# Reshaping a minibinder against a SKP1 protein

Target, the SKP1 component POZ domain-containing protein of Blastocystis hominis: MQPQEGVETIKIISSDNKEFVVEKKIAFMSELIKHLYDVSPETSREIVVPDVSGDILGRVILFCSHHCDNPMPEIEKPLKSNKMEENVDKWDADFIDLEDSVLYQIVTASNYLMIQSLLDLAYP

Starting binder, 90 residues: MSEVVKKIAKLLKKFSKEEQNENVIAAAALVIANQLIKNEFSKEELKELQEAFDEFLDEVGDSRYSEEEIKEAKKDMKKLLKKAKKKLNQ

This is the structural model for those sequences.
Amino acid sequence: MQPQEGVETIKIISSDNKEFVVEKKIAFMSELIKHLYDVSPETSREIVVPDVSGDILGRVILFCSHHCDNPMPEIEKPLKSNKMEENVDKWDADFIDLEDSVLYQIVTASNYLMIQSLLDLAYP
Amino acid sequence: MSEVVKKIAKLLKKFSKEEQNENVIAAAALVIANQLIKNEFSKEELKELQEAFDEFLDEVGDSRYSEEEIKEAKKDMKKLLKKAKKKLNQ
């Protein structure tokens, strides 16, 4: 689906120079990106994120796109089950069903980009 | 101090209070780096940015980062600001 005319977007550039053009509401799931925008709105249409690969950034953006209009429910601690699909929605459980090395990178990126819901999901 | 530099300094002070964020130095460096790409700062403003970043490092480094990590972060920021100063002279 192509964005409508006049929808404001932000280009986010990964450490390996992959470019992601995202709607502002999706990008603003990241408090860091929101802070950058607040500092200089006129120049923050293109944001470089040098410590996150395109593969990980793409996954983070997918999470943000999924939740920007449908916030993830708060995750109760301690977890009620060792099966994550019993603690969170299936989509979220599937999202973090990843190799440990990839999950670690998502935790690091969530912390770096200040996306609390993703951090809560990925680092229980 | 210019409006952009004041906003950056204020943001770095907010970042220094993020006790649970293990990547806060990288986040602070990212803020400054993105602003340097997109704005032309005077030599005085670049000095003010260095001072704000050094103050930020003093606040986070007392309990959370080694002296070597802090020294490396200072060195990297000086290099970044020196690049921006060189661009100003073109």

The target site combines nonpolar side chains (Leu32, Leu36, Val39, Val49, Pro50, Met114) with the rings of His35 and Tyr112 and polar groups such as Glu46 and Asn111. The binder meets it with helices 1 and 2 and their connecting loop.

All structures and binding outcomes here are computed, not measured. Each mutant is built on and compared with the reference, the best design so far.

## 1. K7Y, L30W and N34M

Binder Lys7 touches target Val39. On helix 2, Leu30 nestles among target Leu32, Leu36, Val49, Pro50 and Tyr112, while Asn34 hydrogen-bonds to the target's Val48 backbone. With these edits, predicted binding ends up far worse. No reliable pose emerges, so crowding by tryptophan and loss of the hydrogen bond are only possibilities.

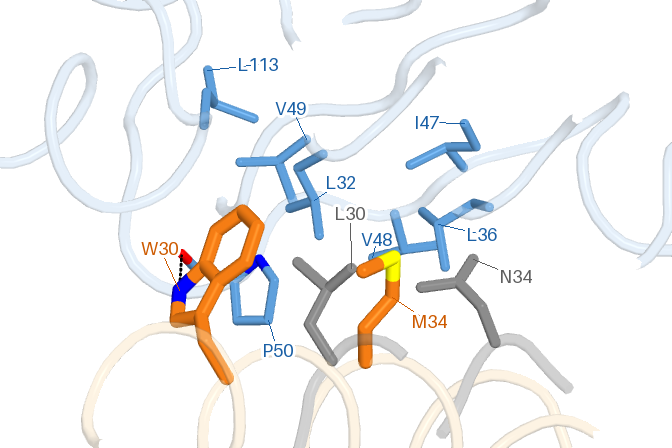
L30W and N34M near target Leu32 and Val48, with old side chains gray, new ones orange and target residues blue. The close-ups each come from a single predicted structure, whose polar contacts are dashed; the discussion ignores those that don't recur across predictions.

## 2. Q20M and K38M

The binder's loop Gln20 grazes target Asn111, and its helix 2 Lys38 hydrogen-bonds to the target backbone at Thr43 and Glu46. The computed verdict is neutral, and the reference stands. Met20 finds no lasting partner; Met38 rests against target Thr43 and Glu46, perhaps offsetting the lost bonds.

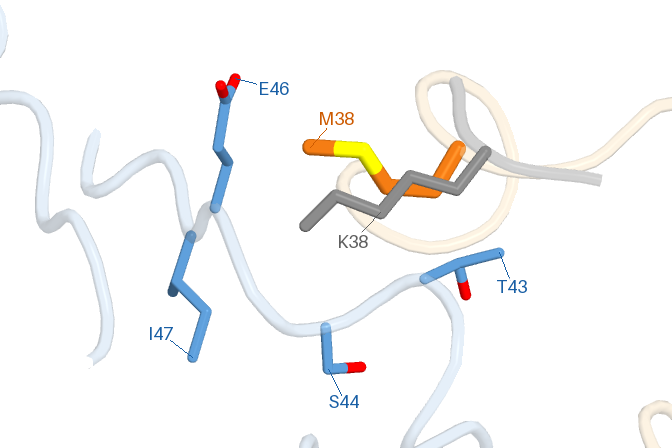
K38M beside target Thr43 and Glu46.

## 3. I37R

Binder Ile37, on helix 2, scarcely reaches target Val48. The predicted effect is positive, and I37R joins the reference. Arginine lies against Val48, while binder Lys38 trades its backbone bond to target Glu46 for a salt bridge. Either change could explain the gain.

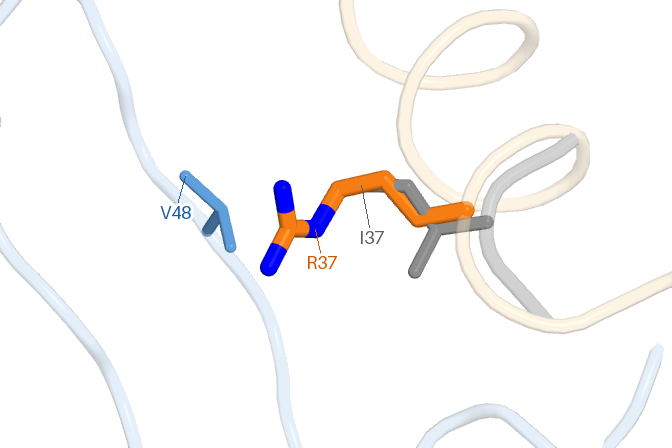
I37R beside target Val48.

## 4. K14I, E22D and L30R

Binder Lys14 contacts target His35, loop Glu22 brushes target Asn111, and Leu30 occupies the nonpolar pocket. This form is predicted to grip far less tightly. It has no dependable pose, though burying arginine's charge is a plausible cost.

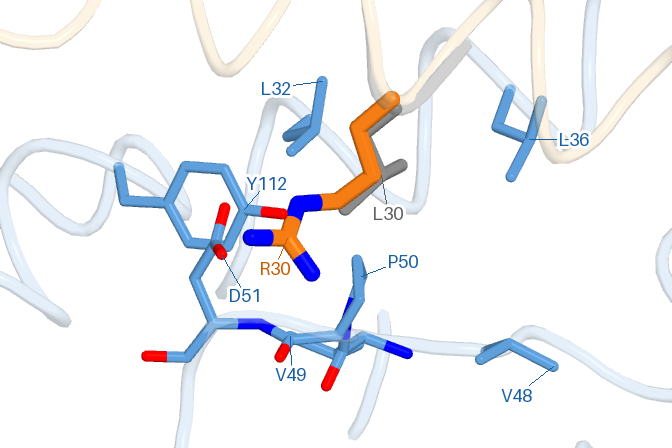
L30R laid onto the earlier pose, near target Leu32, Val49 and Tyr112.

## 5. V4N, F15L and A27M

Binder Val4 grazes target Val39; Phe15 touches target Leu32, His35 and Met114; Ala27 also meets Leu32. Once these edits are in, expected affinity is far lower. The pose shifts: Met27 lies against target Leu32, His35 and Leu36, Leu15 moves to target Val39, and Asn4 has no stable contact. Methionine may displace helix 1 from His35, but its effect is not isolated.

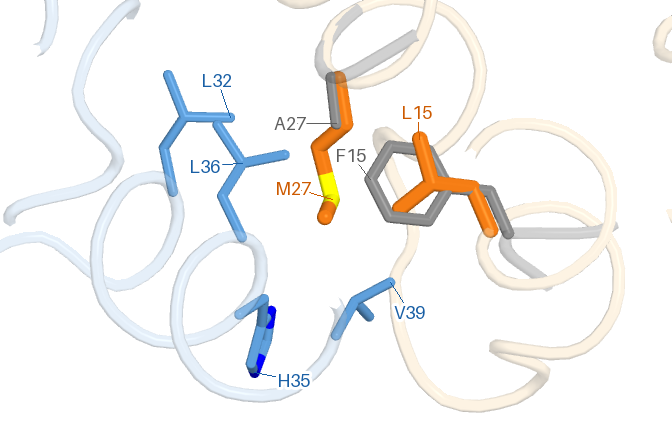
A27M and F15L near target Leu32, His35 and Val39, with the old binder laid onto the new pose.

## 6. I8L, E18F and A26L

Binder Ile8 skims target Val39, loop Glu18 has no regular partner, and Ala26 touches target Tyr112. This mutant ends up binding far worse in the prediction. Without a credible pose, contacts cannot explain why.

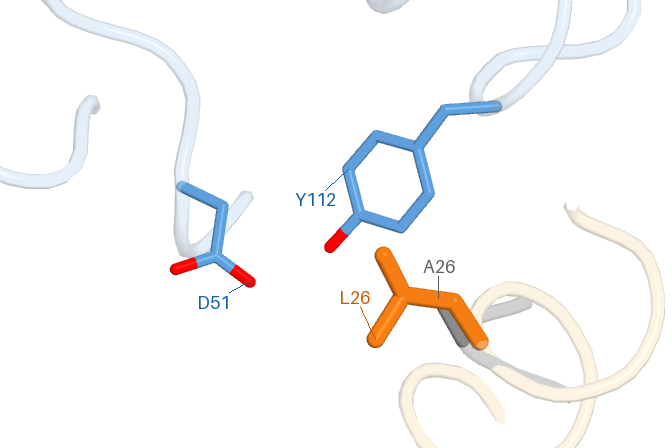
A26L near target Asp51 and Tyr112.

## 7. K38M

Binder Lys38 touches target Thr43 and pairs with target Glu46. For this edit alone, the modelled verdict is neutral, and lysine stays. Methionine keeps only the Thr43 contact, suggesting that the salt bridge adds little net benefit.

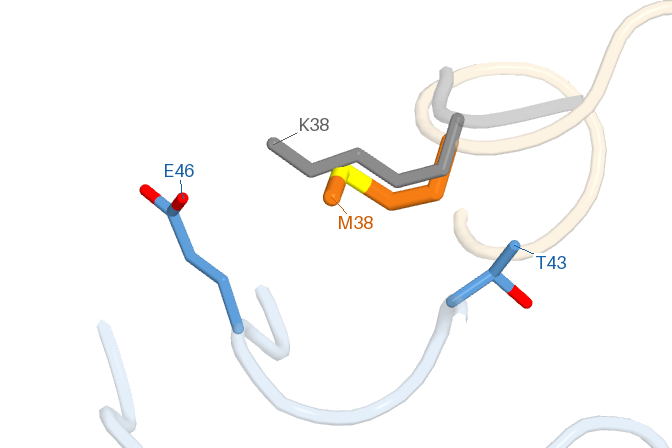
K38M near target Thr43 and Glu46.

## 8. V4L, K7D and K14T

On binder helix 1, Lys7 and, faintly, Val4 meet target Val39, while Lys14 meets target His35. The computed effect is strongly negative, with no trustworthy pose. Shortening both lysines may remove the packing their long hydrocarbon stems supply.

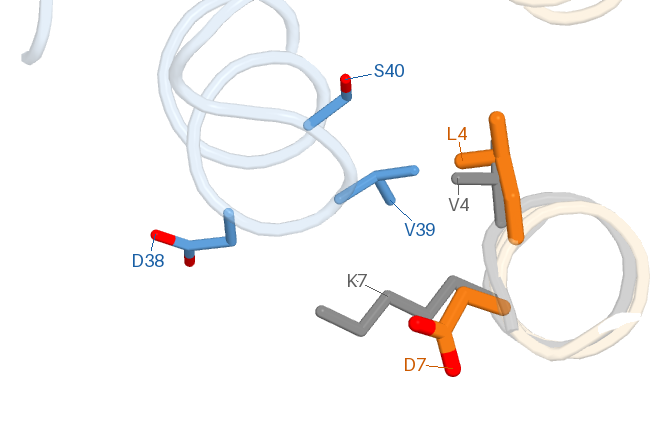
K7D and V4L near target Asp38, Val39 and Ser40.

## 9. L11G and L30V

Binder Leu11 leans on target His35, and Leu30 sits in the pocket. The modelled grip is far weaker. Gly11 hardly reaches His35, and Val30 retains target Pro50 and Tyr112 but loses Leu32 and Val49. Smaller residues probably leave both helices underpacked.

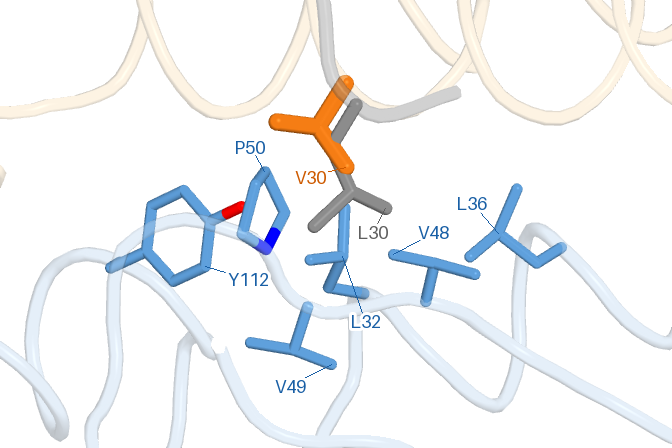
L30V near target Leu32, Val49, Pro50 and Tyr112.

## 10. A26R and A27S

On binder helix 2, Ala26 touches target Tyr112 and Ala27 touches target Leu32. With both edits in place, predicted affinity is higher, and both are kept. The contacts persist, and Ser27 adds a hydrogen bond to the Tyr112 backbone. The binder loop also rearranges its bonds to target Asn111. A small hydroxyl plausibly suits this spot, though neither edit can claim sole credit.

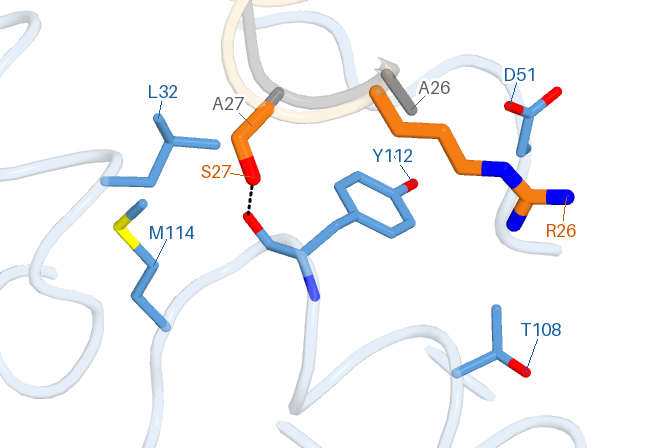
A27S and A26R near target Leu32 and Tyr112.

## 11. L11G

Binder Leu11, the helix 1 partner of target His35, now changes alone. Predicted binding ends up worse. Glycine barely reaches the ring, and binder Lys14 loses it too. New contacts elsewhere apparently cannot compensate, and glycine may also loosen the helix.

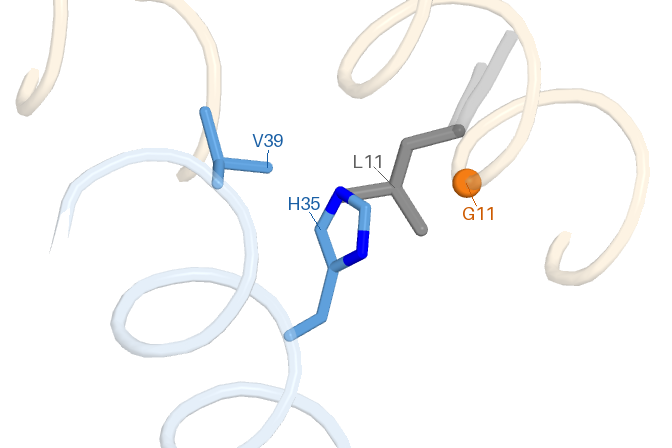
L11G near target His35 and Val39.

## 12. L30F

Binder Leu30 contacts target Leu32, Val49, Pro50 and Tyr112. The computed verdict is favorable, and L30F enters the reference. Phenylalanine keeps those partners and adds target Leu36 and Ile47, while binder Gln35 gains a hydrogen bond to target Thr43. The ring seems to fill the pocket better than leucine, whereas tryptophan may have been too bulky.

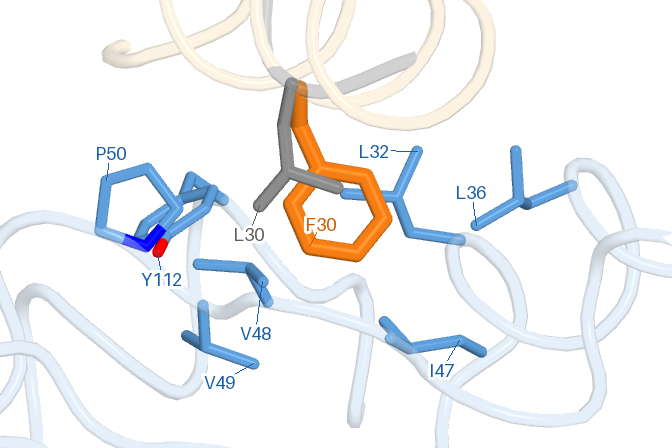
L30F among target Leu32, Leu36, Ile47 and Tyr112.

## 13. F15N

Binder Phe15, on helix 1, spans target Leu32, His35 and Met114. The effect on predicted binding is negative. Asparagine retains only Met114. The lost nonpolar packing likely outweighs a new hydrogen bond from binder Lys14 to target His35.

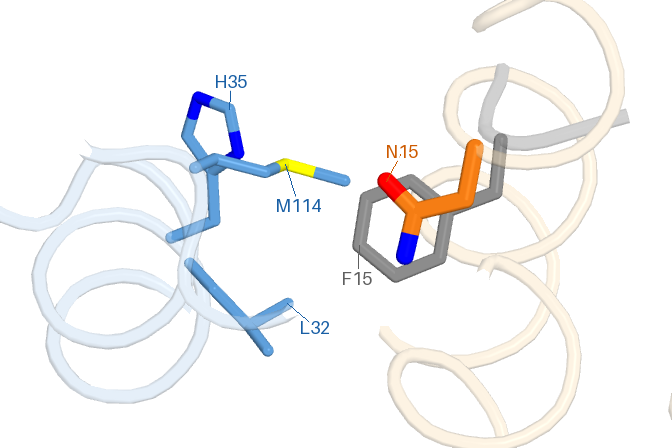
F15N near target Leu32, His35 and Met114.

## 14. F15M, N21T and S27Y

Binder Phe15 covers that same patch, loop Asn21 brushes target Asn111, Tyr112 and Met114, and Ser27 bonds to the target backbone. This form is expected to hold far less tightly. No reliable placement is found; tyrosine may be too large for serine's niche.

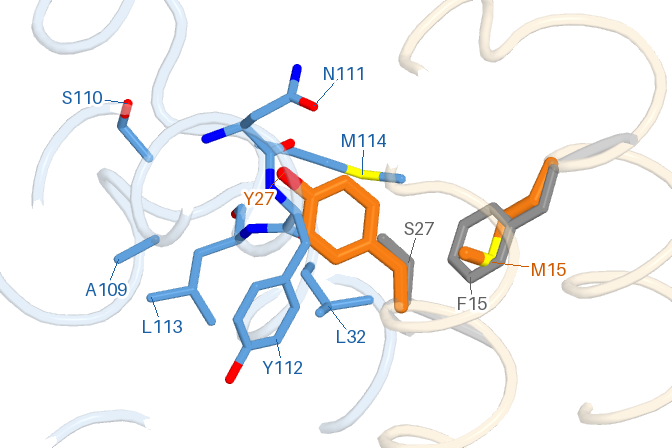
S27Y and F15M laid onto the earlier pose, near target Leu32, Tyr112 and Met114.

## 15. N21Q, F30A and K38M

Binder Asn21 makes only glancing contacts, Phe30 fills the pocket, and Lys38 pairs with target Glu46. Once all three change, computed affinity is far lower. Gln21 hydrogen-bonds to target Asn111, but binder Asn23 loses its hold there. Ala30 keeps only target Tyr112, and Met38 only target Thr43. Since K38M alone was neutral, the emptied pocket is the leading suspect.

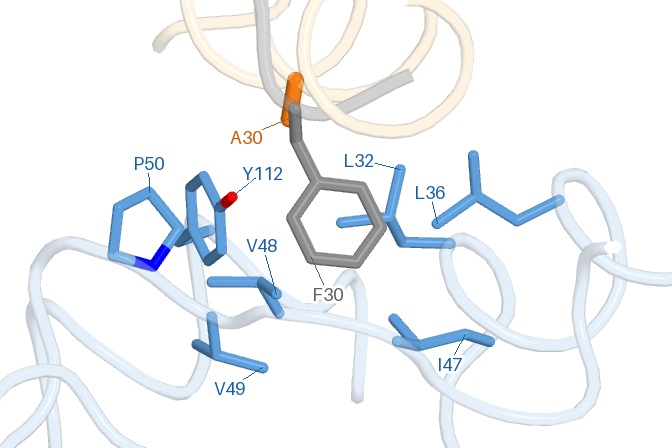
F30A among target Leu32, Leu36, Val49 and Tyr112.

## 16. N21Y, E22D and N23G

In the binder loop, Asn21 skims the surface, Glu22 and Asn23 hydrogen-bond to target Asn111, and Asn23 also touches target Tyr112. Modelled binding ends up better, and all three edits are carried forward. Tyr21 hydrogen-bonds to target Glu31 and Gln116 and also lies against target Asn111, Met114 and Leu119. Asp22 preserves the backbone bond, while Gly23 makes little contact. Tyrosine's ring and hydroxyl plausibly suit this mixed surface, although it is never tested alone.

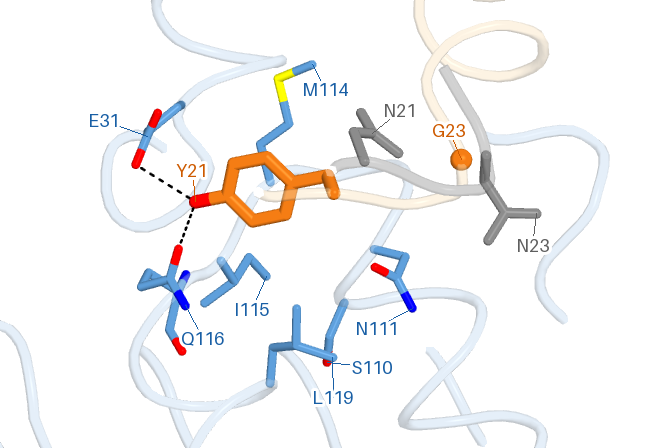
N21Y and N23G near target Glu31, Asn111 and Gln116.

## 17. K38M, E40N and E68K

Binder Lys38 meets target Thr43 and Glu46; Glu40, in a binder loop, and Glu68, on helix 4, lack stable target partners. The predicted verdict is neutral, leaving the reference unchanged. Met38 keeps Thr43 and the other two stay unengaged, again suggesting a dispensable salt bridge.

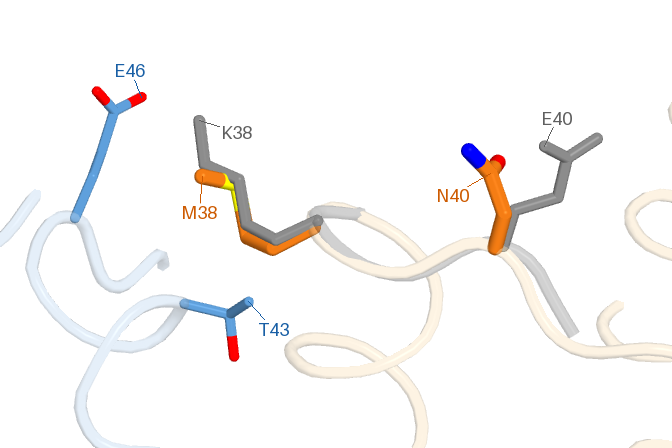
K38M and E40N with target Thr43 and Glu46.

## 18. K7R, K14I and V24A

Binder Lys7 touches target Val39, Lys14 touches target His35, and Val24, on helix 2, grazes target Met114. The computed effect is strongly negative. Arg7 adds a hydrogen bond to the Val39 backbone, but Ile14 and Ala24 disengage, and binder Tyr21 loses target Glu31 and Asn111. These losses probably outweigh the added bond.

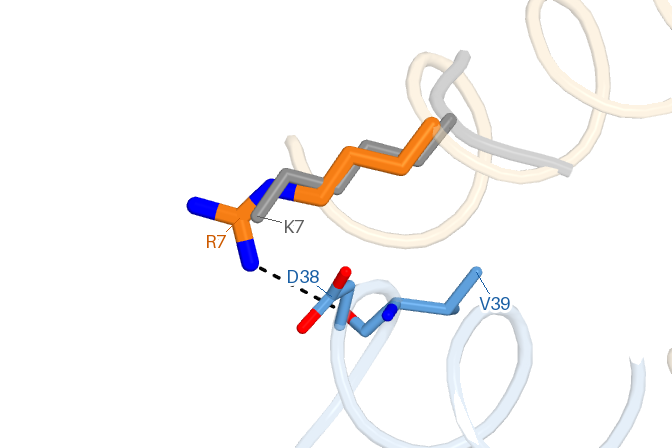
K7R beside target Asp38 and Val39.

## The final design and what the target favors

The best design carries N21Y, E22D, N23G, A26R, A27S, L30F and I37R. It is predicted to bind far better than the start, through a confidently modelled interface.

Final sequence: MSEVVKKIAKLLKKFSKEEQYDGVIRSAAFVIANQLRKNEFSKEELKELQEAFDEFLDEVGDSRYSEEEIKEAKKDMKKLLKKAKKKLNQ

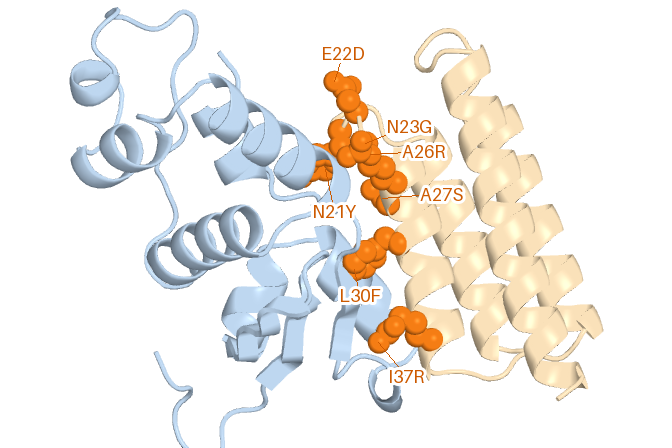
The final complex, with the target pale blue, the binder pale orange and changed side chains as orange spheres.

The predictions favor a nonpolar center: binder Phe30 in the pocket between target Leu32, Ile47 and Tyr112, with binder Leu11, Lys14 and Phe15 around target His35. Nearby, they favor small polar side chains that reach the target backbone, as binder Ser27 and Asn34 do, and a loop Tyr21 that both packs and hydrogen-bonds, though this evidence comes from combined edits. Arginine suits binder position 37, while position 38 accepts lysine or methionine.

They disfavor trimming binder Leu11 or Phe15. Less certainly, they argue against shortening Lys14, adding bulk at position 27, or placing a small, charged or oversized side chain at position 30.